# Designing a nanobody against a YciI family protein

The target was a YciI family protein from Amycolatopsis.

Target sequence: MWYLTIQRWTGDRQKALSELVEDHLAWMAEQLRAGNVLLAGPSADMELGIVVFRAENQAEADELCRADPFVAAGYREFDLIAWDVHQLFGVNASRLPPRTGNSTGPGS

Starting nanobody, numbered sequentially: EVQLAESGGGLVEPGGSLRLSCAASGRISGILFMGWGRQAPGKQRELVATIFFDGGSDYVDSVKGRFTISRDNAKNTVYLQMNSLKPEDTAVYYCNAMYNDNGLIDTISWGQGTQVTVSS

None of these nanobodies was made or assayed; all structures and binding effects are predictions.

## CDR1 and CDR2 at the target's Met46

The first design changed threonine 50 to asparagine, phenylalanine 53 to tyrosine and leucine 104 to arginine. Thr50 had hydrogen-bonded to target Gln14, Phe53 had no stable partner, and CDR3's Leu104 grazed target Leu32. With these in place, predicted affinity fell sharply. No reliable complex emerged, so the starting nanobody remained the template, the best design so far.

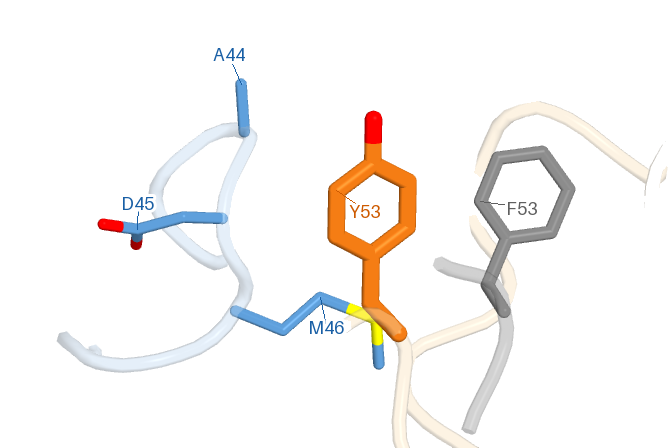
Phenylalanine 53 to tyrosine near target Asp45 and Met46, with the old side chain gray, the new orange and the target blue. These views use one predicted model apiece and draw its polar contacts as dashes; the discussion ignores those that don't recur across predictions.

Next came phenylalanine 33 to tryptophan, tyrosine 59 to glutamate and leucine 104 to phenylalanine. CDR1's Phe33 had rested on target Leu17 and Met46, while Tyr59 and Leu104 skimmed target Gln14 and Leu32, respectively. Computed affinity came out far behind the template's, with no dependable pose to explain why.

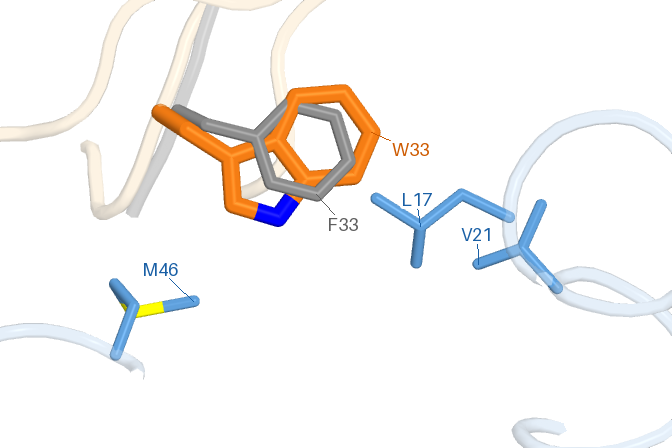
Phenylalanine 33 to tryptophan, with target Leu17, Val21 and Met46.

Changing the nanobody's leucine 32 to isoleucine altered a CDR1 residue that only brushed target Met46. This was expected to improve binding, and became the template. Ile32 settled against Met46, suggesting that its branched shape better suited that flexible, nonpolar side chain.

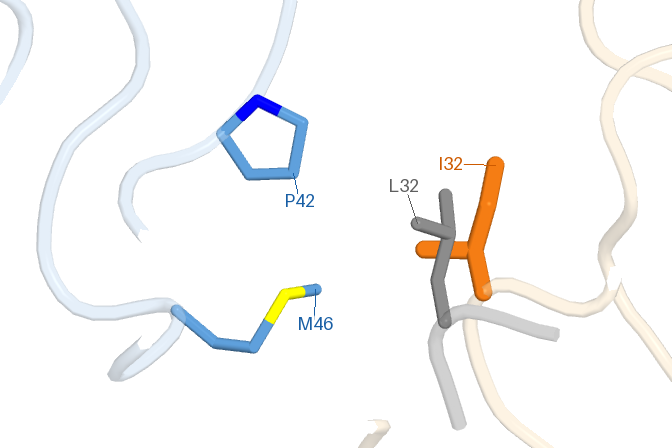
Leucine 32 to isoleucine, with target Pro42 and Met46.

The next design combined phenylalanine 53 to isoleucine, aspartate 54 to asparagine and aspartate 101 to asparagine. Of these, only Asp54 had a steady contact, against target Asp45. Our calculations favored this complex, and all three changes were kept. Asn54 hydrogen-bonded to the backbone of target Asp45 and lay against Met46, which Ile53 grazed. Asn101 stayed clear, and Ile105 gained contact with target Leu32. Replacing a negative charge beside Asp45 with a neutral hydrogen-bond donor plausibly helped, though it was never tested alone.

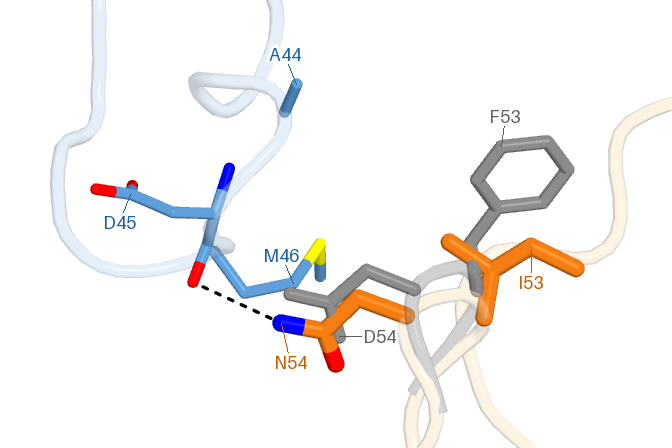
Aspartate 54 to asparagine and phenylalanine 53 to isoleucine, with target Ala44, Asp45 and Met46.

## CDR2 and the target's Arg13–Leu17 stretch

Threonine 50 to asparagine returned with phenylalanine 52 to tyrosine and aspartate 58 to serine. Thr50 and Asp58 had both met target Gln14, Asp58 formed a salt bridge with target Arg13, and Phe52 touched target Arg13, Leu17 and Met46. The prediction was much weaker binding. Asn50 and Ser58 hydrogen-bonded to Gln14, but the salt bridge vanished, Tyr52 kept only Met46, and Asn54 lost that methionine. Neutral hydrogen bonds apparently could not replace the charge pairing and packing.

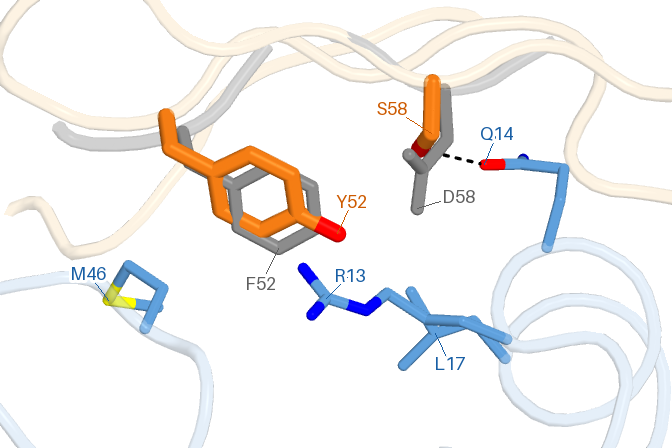
Phenylalanine 52 to tyrosine and aspartate 58 to serine, with target Arg13, Gln14, Leu17 and Met46.

Tyrosine 59 to proline replaced a residue at the fringe of target Gln14. Once it was in the sequence, predicted affinity dropped steeply. No convincing pose formed. Proline lacks a backbone NH and may have distorted the strand carrying Asp58, besides removing the ring.

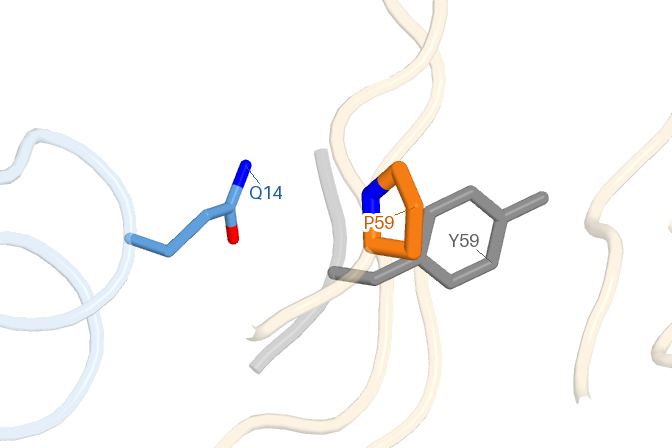
Tyrosine 59 to proline, with target Gln14.

Another design made phenylalanine 33 to histidine, phenylalanine 52 to valine and isoleucine 53 to valine. Phe33 had covered target Leu17, Phe52 spanned target Arg13, Leu17 and Met46, and Ile53 grazed Met46. Modelled affinity trailed the template's badly. The complex was too uncertain to interpret, though each change reduced nonpolar surface.

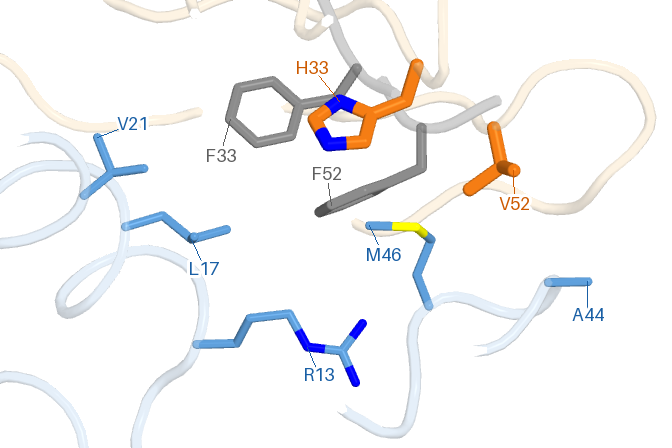
Phenylalanine 52 to valine and phenylalanine 33 to histidine, with target Arg13, Leu17 and Met46.

Threonine 50 to asparagine was then joined by phenylalanine 52 to glutamine and methionine 98 to isoleucine. This involved Thr50's bond to target Gln14, Phe52's broad contact, and CDR3's Met98 on target Leu25. The combination was expected to weaken binding greatly. No credible pose appeared; polar glutamine may have been a poor substitute for the ring.

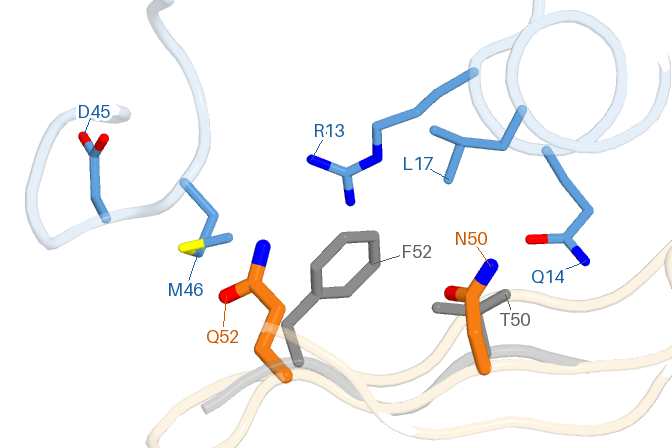
Phenylalanine 52 to glutamine and threonine 50 to asparagine, laid onto the earlier design's pose, with target Arg13, Gln14, Leu17 and Met46.

Tyrosine 59 to glutamate, tried alone, revisited the light contact with target Gln14. Our calculations strongly disfavored the complex. Glu59 found no stable partner, framework Leu47 and Asn54 lost hydrogen bonds to target Gln14 and Asp45, respectively, and Phe52 left target Leu17. Such scattered losses suggested that Tyr59 supported the nanobody's binding surface from behind.

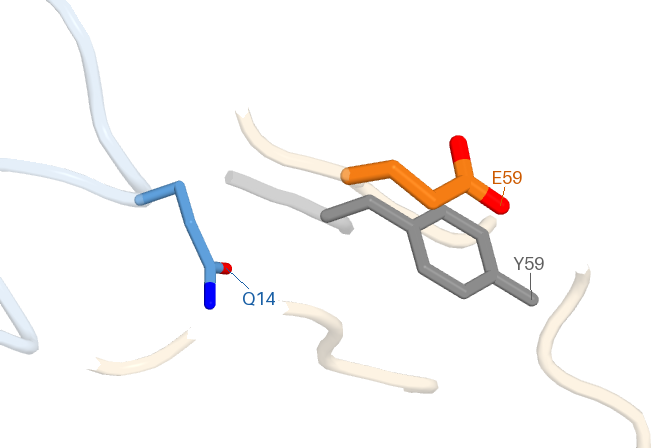
Tyrosine 59 to glutamate, with target Gln14.

## CDR3 along the target helix, and neighboring loops

Isoleucine 105 to valine and threonine 107 to proline changed residues that respectively leaned on target Leu32 and skimmed target Leu25. Binding was predicted to be much poorer. Val105 met target Leu25 and Ala29, and Pro107 still skimmed Leu25. Ile108 exchanged Leu25 for target Val21, and Phe33 lost target Leu17, suggesting that the loop sat differently on the helix.

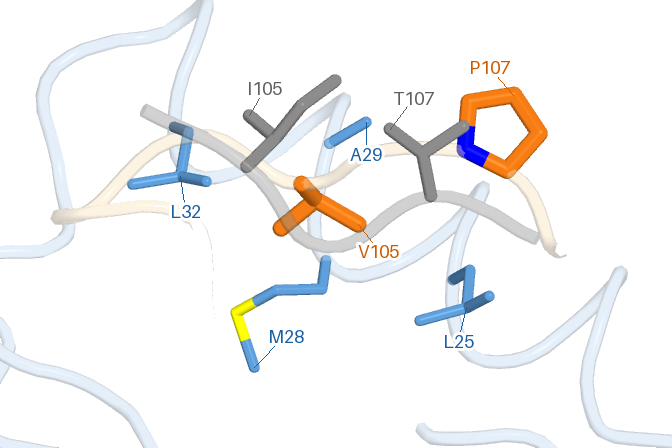
Isoleucine 105 to valine and threonine 107 to proline, with target Leu25, Ala29 and Leu32.

Phenylalanine 33 to leucine was paired with glycine 56 to serine in CDR2. Phe33 had touched target Leu17; Gly56 had no regular partner. With both present, predicted affinity was about unchanged, and the template stayed. Leu33 made no steady contact and Ser56 brushed target Arg13. Either Phe33's contact mattered little or the changes offset each other.

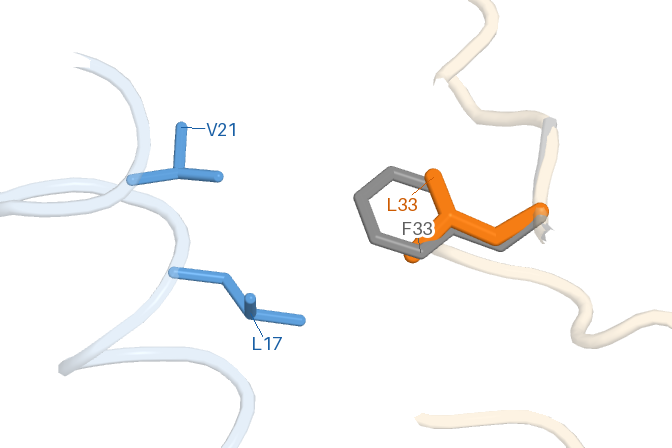
Phenylalanine 33 to leucine, with target Leu17 and Val21.

Isoleucine 32 to threonine, phenylalanine 33 to arginine and isoleucine 108 to phenylalanine followed. Ile32 had skimmed target Pro42 and Met46, Phe33 met target Leu17, and Ile108 lay across target Glu22 and Leu25. Computed affinity came out far below the template's. Without a trustworthy pose, the cause remained unclear.

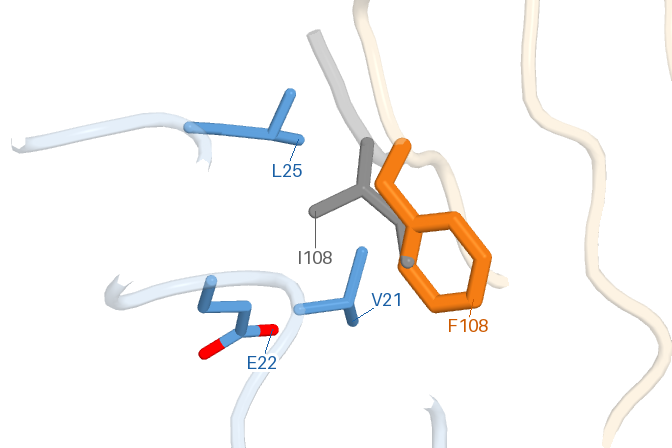
Isoleucine 108 to phenylalanine, with target Val21, Glu22 and Leu25.

Glycine 56 to serine reappeared with methionine 98 to valine. Gly56 had lacked a partner, while Met98 rested on target Leu25. The pair was expected to strengthen binding and entered the template. Ser56 grazed target Arg13 and Val98 kept Leu25. Valine may have provided that contact with less flexibility to lose, but the contacts did not settle which change helped.

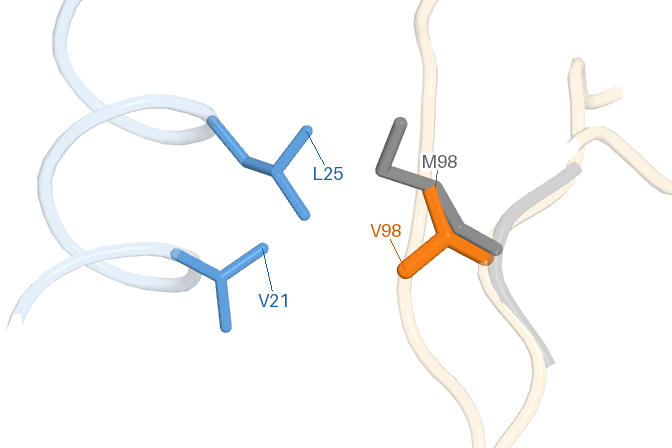
Methionine 98 to valine, with target Val21 and Leu25.

Serine 57 to isoleucine came with glycine 103 to asparagine and leucine 104 to glycine. Only Leu104 had reached the target, faintly, at Leu32. Our calculations favored this design, which became the template. The new residues added no contacts, but framework Arg45 formed a salt bridge with target Glu22 while Ile105 left target Leu32. The benefit was probably indirect, perhaps through a reshaped CDR3.

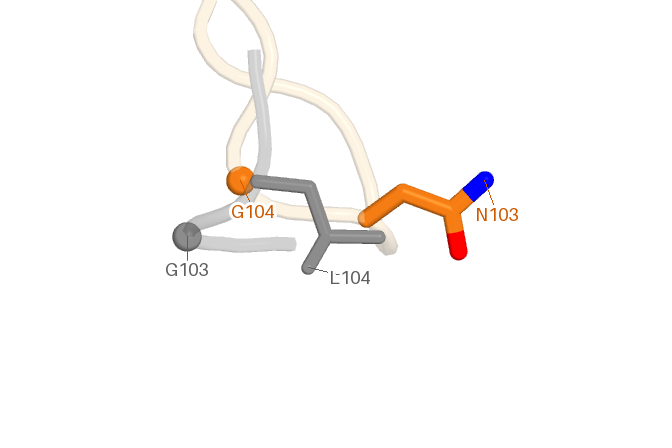
Leucine 104 to glycine and glycine 103 to asparagine, with no target residue near enough to draw.

## The target's Glu22–Leu25 patch and Asp45 loop

Serine 56 to proline accompanied isoleucine 105 to valine and isoleucine 108 to valine. Ser56 had skimmed target Arg13 and Asp45, Ile105 touched target Ala29, and Ile108 spanned target Glu22 and Leu25. Predicted binding weakened. Pro56 and Val105 kept those contacts, but Val108, perhaps too short, missed Leu25. Trp110 gained a hydrogen bond to Glu22, while Arg45's salt bridge, Asn54's hydrogen bond and Ile53's contact with target Met46 disappeared.

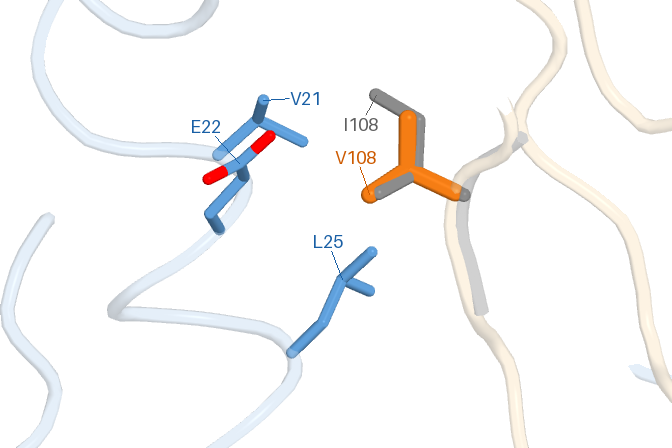
Isoleucine 108 to valine, with target Val21, Glu22 and Leu25.

Phenylalanine 52 to serine and isoleucine 108 to proline replaced residues lying on target Arg13 and Met46, and on target Glu22 and Leu25, respectively. With both, predicted affinity was far lower. Pro108 retained its partners, but Ser52 lost Arg13. Trp110 again replaced Arg45 at Glu22, and Phe33 and Ile53 lost their packing. Removing the ring may have loosened the surrounding nonpolar cluster.

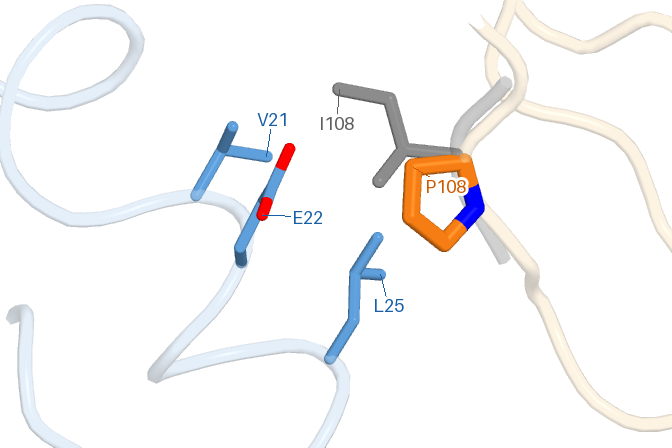
Isoleucine 108 to proline, with target Val21, Glu22 and Leu25.

Isoleucine 32 to threonine was combined with asparagine 54 to phenylalanine and isoleucine 108 to alanine. Ile32 had grazed target Met46, Asn54 engaged Met46 and the Asp45 backbone, and Ile108 covered target Glu22 and Leu25. Modelled affinity lagged far behind. Thr32 met Met46, but Phe54 reached only target Ala44 and Ala108 only Glu22. Ile105 regained target Leu32 and Trp110 bonded to Glu22, apparently too little to offset these losses and those of Arg45's bridge and Ile53's packing.

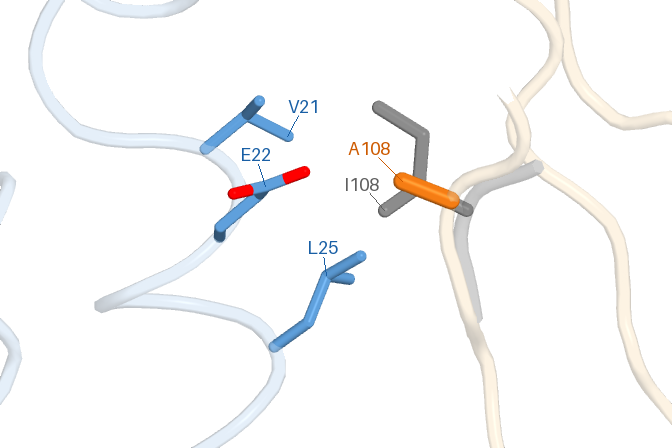
Isoleucine 108 to alanine, with target Val21, Glu22 and Leu25.

Asparagine 54 to phenylalanine was also tried with tyrosine 59 to glutamine. Asn54 had held target Asp45 and Met46, and Tyr59 brushed target Gln14. This was expected to weaken binding severely. Phe54, whose ring cannot donate a conventional hydrogen bond, again met only target Ala44. Gln59 still brushed Gln14, but Leu47 lost its bond there and Ile53 left Met46. Separating Asp61 from the like-charged target Asp12 evidently did not compensate.

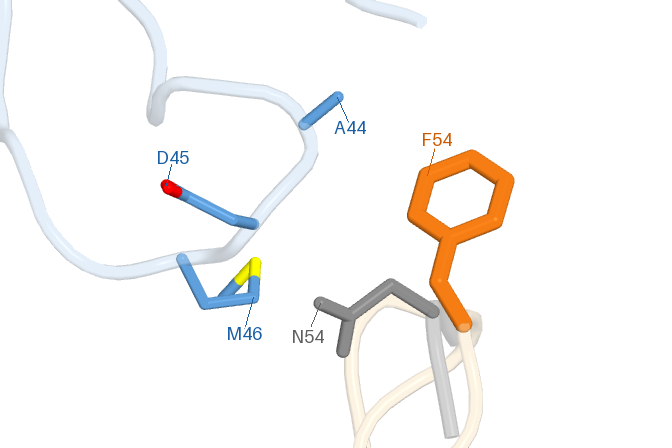
Asparagine 54 to phenylalanine, with target Ala44, Asp45 and Met46.

## What the target wants from a binder

The best design carried Ile32, Ile53, Asn54, Ser56, Ile57, Val98, Asn101, Asn103 and Gly104. It was predicted to bind far better than the start, with a confidently modelled interface.

Its sequence: EVQLAESGGGLVEPGGSLRLSCAASGRISGIIFMGWGRQAPGKQRELVATIFINGSIDYVDSVKGRFTISRDNAKNTVYLQMNSLKPEDTAVYYCNAVYNNNNGIDTISWGQGTQVTVSS

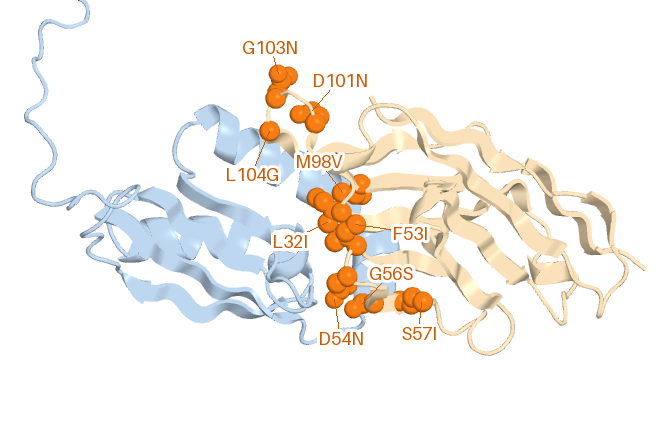
The final complex, with the target pale blue, the nanobody pale orange and changed side chains as orange spheres.

The predictions favored nonpolar cover for target Leu17 and Met46 from Phe33, Leu47, Phe52 and Ile53, with isoleucine nearby at 32. Leucine at 33 seemed tolerable. Along the helix, they favored aliphatic residues: Val98 and Ile108 on target Leu25, and Ile105 on target Ala29.

The favored polar contacts were Asp58 with target Arg13, Arg45 with target Glu22, Thr50 with target Gln14, Leu47's backbone with target Gln14 and Ser18, and neutral Asn54 with the target's Asp45 backbone.

The clearest thing to avoid was replacing Tyr59, since proline and glutamate each sharply reduced predicted binding despite its slight contact. Designs that replaced Thr50, Phe52, Asn54, Asp58, Ile105 or Ile108 also fared worse, although those changes always came in combination, leaving their individual costs uncertain.